User: An arginine sits just past the end of a strand in my target, an ASCH domain-containing protein from Rhodococcus. How does this nanobody meet it?

Target: MTGSETSTAPTRESVTVVTIDHRHGTTVTAHRTEQGAERALHDHATTWWHELADDPGPIPDEPSAAIEEYFARHPSDFRTTEVVELLD

Starting nanobody: QVQLQESGGGLVQPGGSLRLSCAASGFTFSDYLMGWFRQAPGKEREFVAASLQRIGVTNYADSVKGRFTISTDNAKNTVYLQMNSLNSGDTAVYYCAAGESVDVTFNNEGDYDYWGQGTQVTVSS

Co-folded model of the target and the binder:
Amino acid sequence: MTGSETSTAPTRESVTVVTIDHRHGTTVTAHRTEQGAERALHDHATTWWHELADDPGPIPDEPSAAIEEYFARHPSDFRTTEVVELLD
Amino acid sequence: QVQLQESGGGLVQPGGSLRLSCAASGFTFSDYLMGWFRQAPGKEREFVAASLQRIGVTNYADSVKGRFTISTDNAKNTVYLQMNSLNSGDTAVYYCAAGESVDVTFNNEGDYDYWGQGTQVTVSS
């Protein structure tokens, strides 16, 4: 018994949404790629690195490491990253 | 070509409410990032609220959270800003704007390509 079943359902496009809560306000960005989302998070972390301490130490060279350390150490900043399907 | 026209501004007492409308023509606005900005005399234009309907996401400036609500009516191709509990700090010209739907920062006026002419909101004591 051989069945030939094909799905013609279209693949839905998606975006990555980054939300960063900071004392100066909440920033929302929408990105076509995960690399763009990482860049937004990394830009925030490097911009506000000085808020971690009086002498916060060096920013890690790897963007992902800098992001993880920043949000782990920052007393109040909060981030979310969410992949969202585009609605028709 | 996209055109945006704000309406609904006016004079209101502190604690009052207004609803601003932004009628879009020449394009289906639900495909755009739609935003509201405002500019008080002698100040830079600042972000108020934005919505990207295609992904169901909204953002508000801290100064208006809980008091202002952005909404849309697709059938009328219109974006609204419901403003409650108004105070003198809300006095400004309010602008509707539209920008791309991806690779955007909701809060950044530089990511909005189309702008209305503005409508004045004045909150007087």

Reply: Every structure and binding verdict here is computed, not measured. Numbering runs sequentially along each chain, not by an antibody scheme.

That arginine, the target's Arg32, forms a salt bridge with the binder's Asp103. The binder's CDR3 runs alongside the preceding strand, pairing backbones with the target's Val28 and Ala30. In CDR2, Arg54 and Ile55 meet the target's tail around Val84 to Leu87, while Asn59 joins framework residue Lys65 in hydrogen bonding to the target's Thr26.

User: Each round alters the binder, starting from the best design so far. Could p.Val104Ile with p.Phe106Gly boost affinity?

Reply: No, predicted binding drops sharply. These CDR3 residues originally pair with the backbone of the target's Ala30 and Val28, and Phe106 also rests against Val28. The variant has no reliable placement. Glycine removes the ring and may loosen the loop, but the effects of the replacements can't be separated.

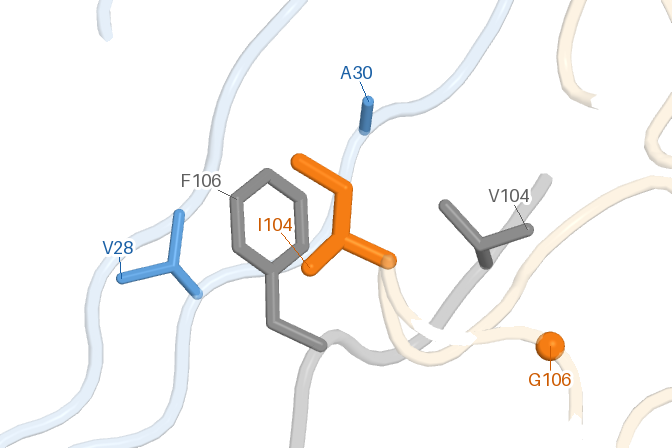
Close-up of p.Val104Ile and p.Phe106Gly by the target's Val28 and Ala30, with old side chains gray, new ones orange and target residues blue. The close-ups each come from a single predicted structure, whose polar contacts are dashed; only those that persist from model to model count as bonds in the text.

User: Consider p.Asn59Ser. Does it raise, lower or preserve binding?

Reply: It lowers predicted binding. In CDR2, Asn59 hydrogen bonds to the target's Thr26 backbone and leans on Val28. Serine, probably too short, only grazes Thr26 and Thr27. The binder's Lys65 also loses its bond to Thr26, and its Asn107 lets go of Thr27 and the Val28 backbone.

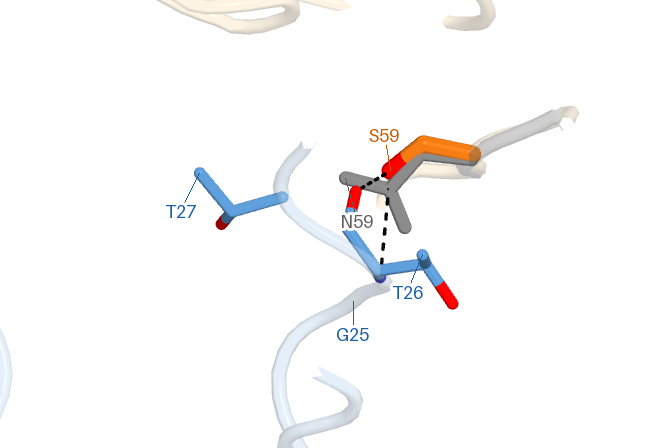
Close-up of p.Asn59Ser by the target's Gly25, Thr26 and Thr27, with the old binder laid onto the new pose.

User: I'm curious whether p.Asn59Asp holds the target more firmly than the best design so far.

Reply: No, less firmly, by prediction. Aspartate keeps the contact with the target's Val28 but loses the Thr26 backbone bond, and the binder's Lys65 and Asn107 suffer the same losses as with serine. Aspartate has asparagine's shape without its hydrogen bond donor, which suggests the amide matters.

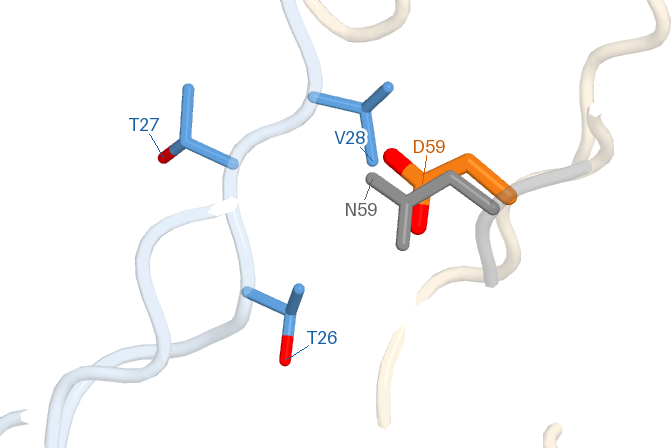
Close-up of p.Asn59Asp by the target's Thr26, Thr27 and Val28.

User: Give me a call on p.Asp103Glu: keep, cut or indifferent?

Reply: Keep; predicted binding improves, making this the best design so far. Glutamate retains the bond to the target's Arg32 backbone and lies against His31 and Arg32, while the binder's Val102 gains contact with Leu86. Yet the salt bridge and this position's pairing with Ala30 disappear, as do the binder's Asn107 contacts with Thr26, Thr27 and Val28. The longer side chain may fit well enough to outweigh those losses.

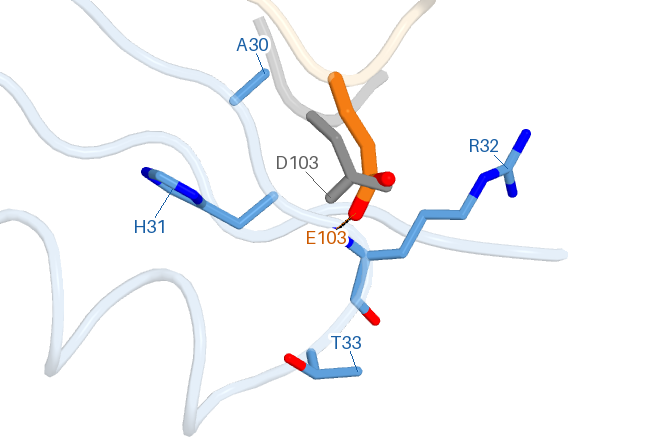
Close-up of p.Asp103Glu by the target's Ala30, His31, Arg32 and Thr33.

User: Is the variant with p.Arg54Leu and p.Asn59Leu going to bind worse?

Reply: Yes, it is expected to be much worse. Leu54 keeps the backbone pairing with the target's Leu87 but loses arginine's additional bond there and its contact with Leu86. Leu59 still touches the target's Val28 but cannot donate a side-chain bond to Thr26. The binder's Lys65 and Val102 also lose Thr26 and Leu86, respectively. Either CDR2 replacement could be responsible.

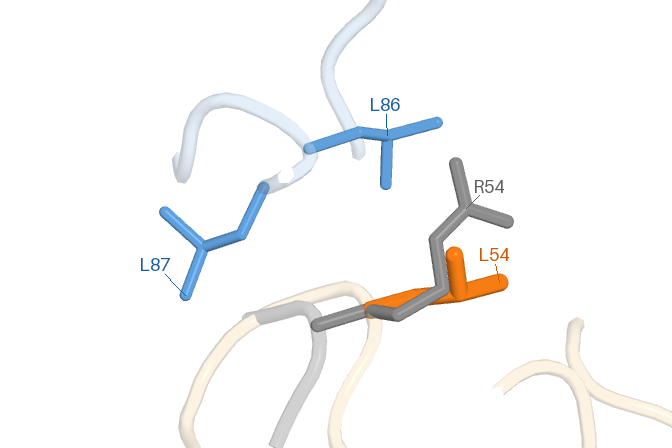
Close-up of p.Arg54Leu by the target's Leu86 and Leu87.

User: Is the variant with p.Arg54Ile and p.Thr58Ile predicted to be the better binder?

Reply: No, it is predicted to be worse. Ile54 preserves contact with the target's Leu86 and backbone pairing with Leu87, but lacks arginine's extra bond to Leu87. The binder's Val102 leaves Leu86 too. Position 58 stays off the target either way, though it could affect CDR2's shape, so losing arginine is only a possible cause.

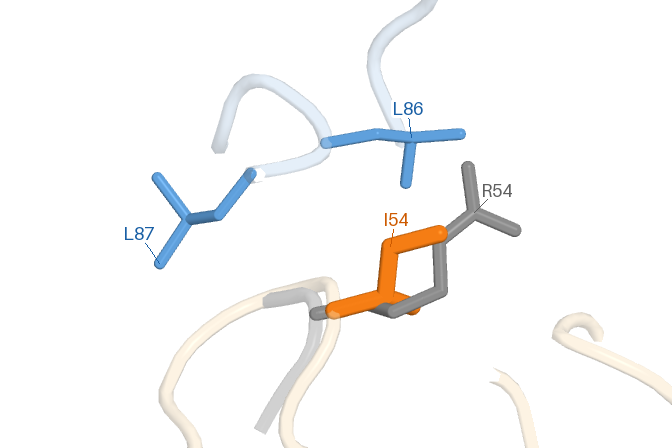
Close-up of p.Arg54Ile by the target's Leu86 and Leu87.

User: Could p.Val102Ile boost affinity?

Reply: No, predicted binding stays about level, so valine remains. This CDR3 position already touches the target's Leu86, and the larger isoleucine also reaches Val15 and Arg32. There seems to be room for it, but more contact brings no clear benefit.

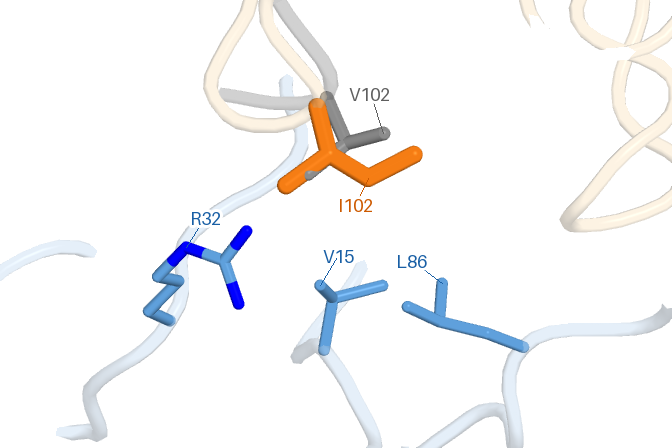
Close-up of p.Val102Ile by the target's Val15, Arg32 and Leu86.

User: Consider p.Asn59Ile. Which way does binding move?

Reply: Steeply down, in the prediction. Isoleucine keeps the contact with the target's Val28, but the bonds from binder positions 59 and 65 to Thr26 both vanish. The binder's Phe106 gains contact with the target's Thr29, apparently a poor exchange for that polar attachment.

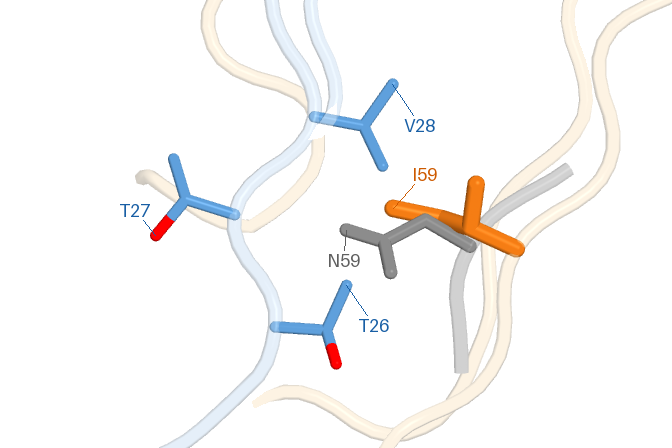
Close-up of p.Asn59Ile by the target's Thr26, Thr27 and Val28.

User: Would p.Val57Ile with p.Thr58Pro leave the target bound more firmly?

Reply: No, the modelled hold is far weaker. Val57 only brushes the target's Val28, whereas Ile57 settles against Val17, and the binder's Val102 shifts from Leu86 to Arg32. Position 58 has no lasting target contact before or after. Proline restricts the backbone and might distort CDR2, but this round doesn't isolate it.

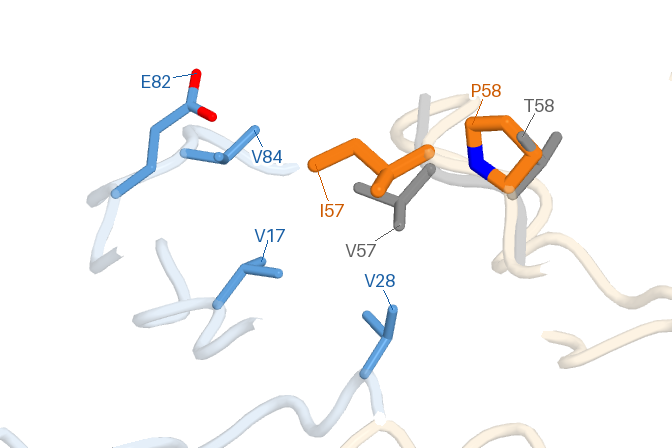
Close-up of p.Val57Ile and p.Thr58Pro by the target's Val17, Val28, Glu82 and Val84.

User: What's your call on p.Ile55Val with p.Glu103Gln?

Reply: Cut; predicted binding worsens greatly. Ile55 in CDR2 sits against the target's Val84, and Glu103 against His31 and Arg32, but the variant finds no dependable pose. Valine shortens a hydrophobic side chain and glutamine removes a negative charge near the target's arginine. Either or both could matter.

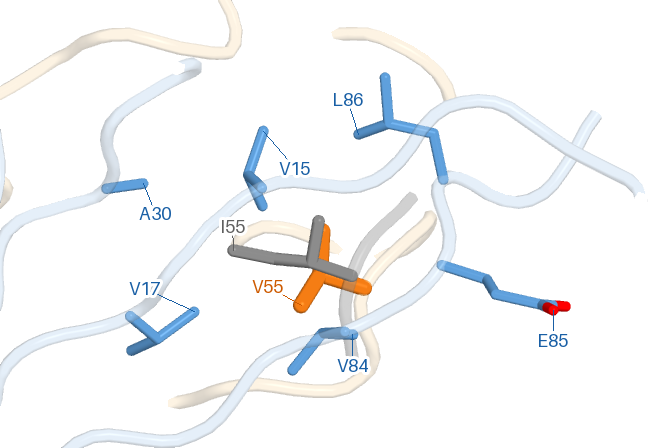
Close-up of p.Ile55Val near the target's Val15, Val84 and Leu86, with the variant laid onto the earlier design's pose.

User: Is the p.Asn59Phe variant going to bind worse?

Reply: Yes, it is predicted to. The ring lies against the target's Thr26 and Val28, but asparagine's bond to the Thr26 backbone is gone, along with the one from the binder's Lys65. Covering this spot seems no substitute for hydrogen bonding to it.

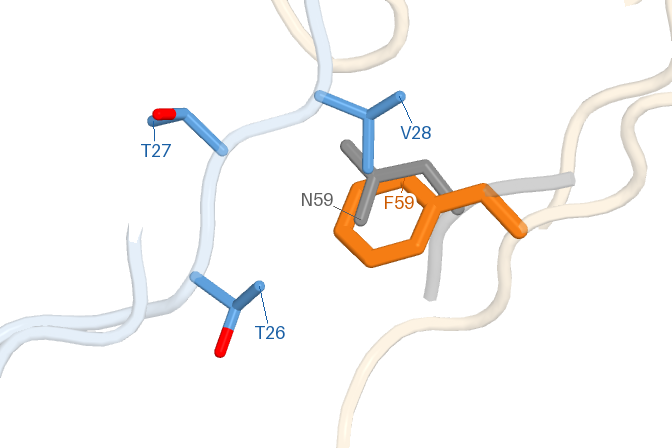
Close-up of p.Asn59Phe by the target's Thr26, Thr27 and Val28.

User: Is p.Val104His predicted to give the better binder?

Reply: No, it is predicted to be far worse. Histidine keeps valine's backbone pairing with the target's Ala30. The binder's Asn107 even regains Thr26 and Thr27, while its Val102 moves from Leu86 to Arg32. These contacts don't explain so large a drop, though the ring may be too bulky beside the strand.

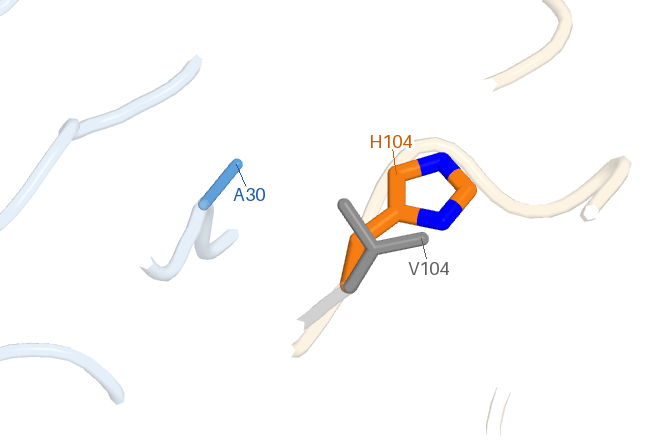
Close-up of p.Val104His by the target's Ala30.

User: Could p.Val104Asp strengthen binding?

Reply: No, it is expected to weaken it severely. Valine pairs with the target's Ala30 backbone, whereas the aspartate variant can't be placed with confidence. Aspartate is small, so bulk is an unlikely cause. Its charge may be costly to bury, and it favors strand conformations less than valine does.

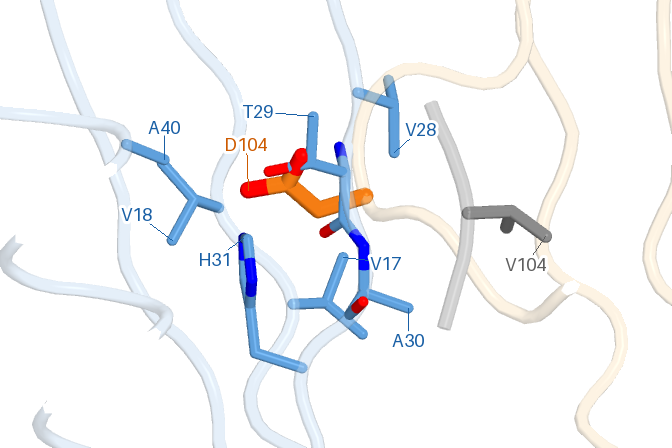
Close-up of p.Val104Asp near the target's Val17, Val28, Ala30 and His31, with the variant laid onto the earlier design's pose.

User: Consider p.Phe29Val. Does it raise, lower or preserve binding?

Reply: It raises predicted binding, and this becomes the best design so far. Neither residue at this CDR1 position makes sustained contact with the target, so contacts don't account for the gain. An indirect effect on how the binder's loops sit is possible.

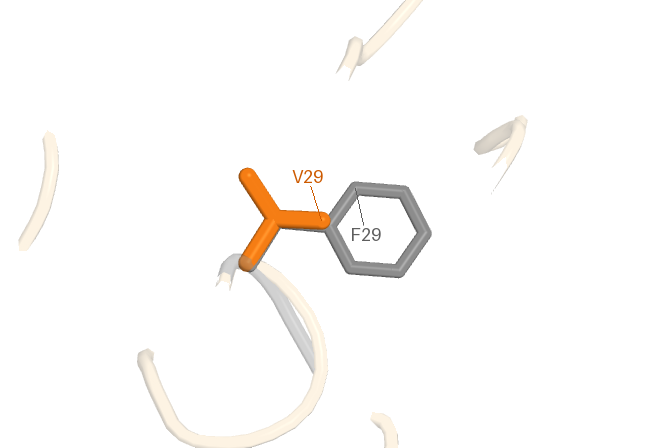
Close-up of p.Phe29Val, with no target residue near enough to be drawn.

User: I'm curious whether p.Val104Thr with p.Thr105Asn tightens the hold.

Reply: Yes, the predicted hold is firmer, and both carry forward into the best design so far. Thr104 keeps the backbone pairing with the target's Ala30, and Asn105 touches its Thr29 as threonine did. The binder's Asn59 gains close contact with Thr26, and its Asn107 recovers the Thr26 backbone bond and the Thr27 contact. Threonine preserves valine's compact, branched shape, which may suit strand pairing, but neither replacement can take the credit alone.

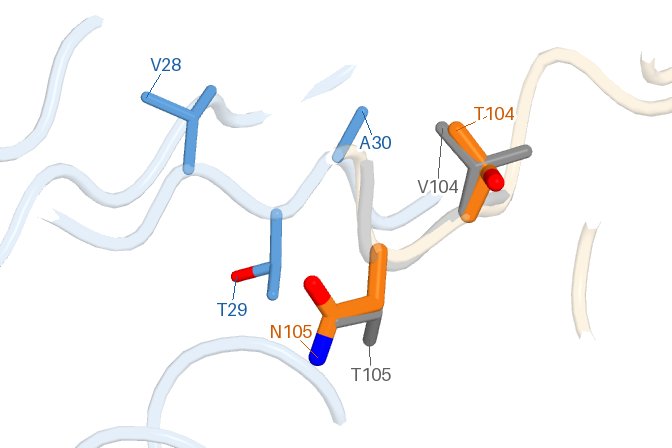
Close-up of p.Val104Thr and p.Thr105Asn by the target's Val28, Thr29 and Ala30.

User: Keep, cut or indifferent on p.Thr104Phe?

Reply: Cut; predicted binding falls a long way. Phenylalanine retains the backbone pairing and adds contact with the target's Ala30, while the binder's Val102 picks up Arg32. Those additions don't explain the loss, but as with histidine, a ring may be more than this position comfortably holds.

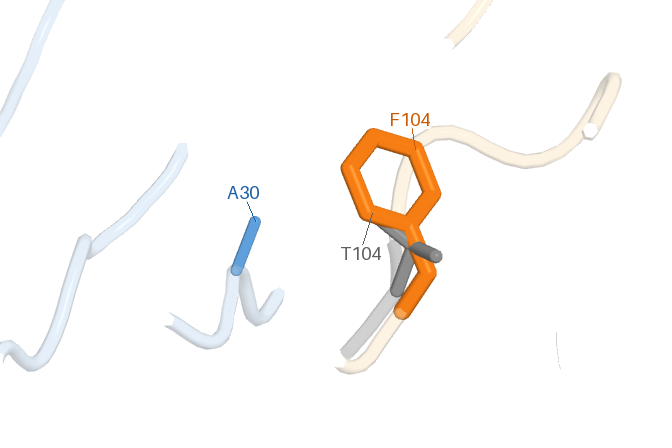
Close-up of p.Thr104Phe by the target's Ala30.

User: Is the p.Asn59Met variant going to bind worse?

Reply: Yes, far worse in the prediction. Methionine still reaches the target's Val28 but loses both the close contact and the hydrogen bond with Thr26, and the binder's Lys65 lets go again. Flexibility apparently can't make up for the missing amide.

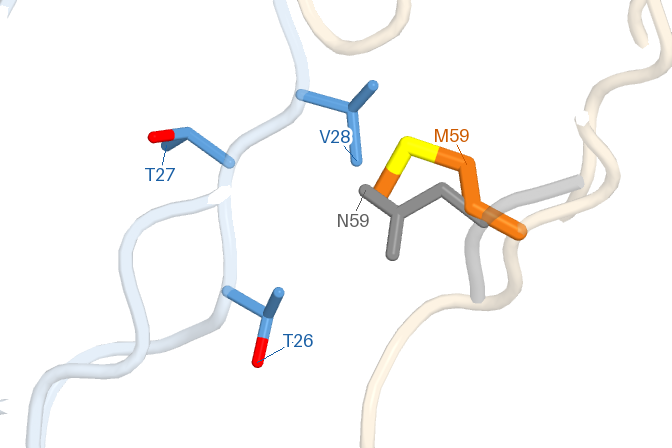
Close-up of p.Asn59Met by the target's Thr26, Thr27 and Val28.

User: Which design comes out best overall?

Reply: The one carrying p.Phe29Val, p.Asp103Glu, p.Val104Thr and p.Thr105Asn. It is predicted to bind far better than the start, with a confidently modelled interface.

Final nanobody: QVQLQESGGGLVQPGGSLRLSCAASGFTVSDYLMGWFRQAPGKEREFVAASLQRIGVTNYADSVKGRFTISTDNAKNTVYLQMNSLNSGDTAVYYCAAGESVETNFNNEGDYDYWGQGTQVTVSS

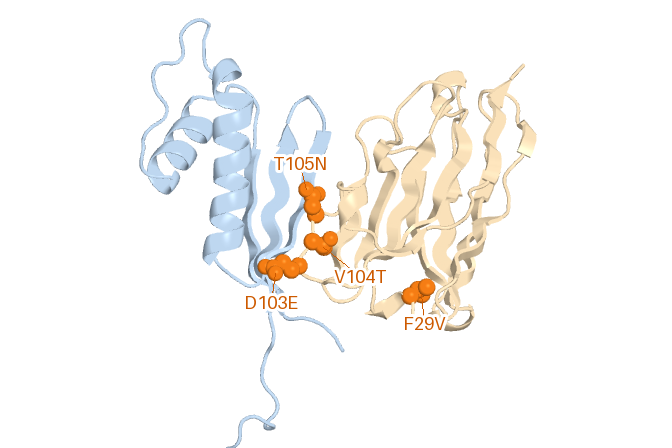
The whole final complex, with the target pale blue, the binder pale orange and side chains that differ from the start as orange spheres.

User: What does this target want from a binder?

Reply: The predictions favor a CDR3 that lies along the target's strand, with binder positions 104 and 106 pairing with Ala30 and Val28. Position 104 suits a compact, uncharged side chain, valine or threonine, rather than a ring or aspartate. In the best design, the binder's Asn105 meets Thr29, Phe106 covers Val28, and Asn107 bonds to the Thr26 and Val28 backbone.

At the target's Thr26, they favor the binder's Asn59 amide, supported by Lys65. Every replacement tried at 59 loses both residues' bonds there. At the target's His31 and Arg32, glutamate is preferred to aspartate at binder position 103, even without the salt bridge.

The target's Val84 and Leu86 are met by the binder's hydrophobic Ile55 and by valine or isoleucine at 102, while its Arg54 bonds to Leu87. Away from the interface, valine is favored over phenylalanine at binder position 29.

Losing Arg54, shortening Ile55, neutralizing Glu103, or putting proline at 58 or glycine at 106 all look risky, though each appears only alongside another replacement. Above all, the predictions argue against trading the hydrogen bonds at the target's Thr26 for hydrophobic contact, or adding bulk at binder position 104.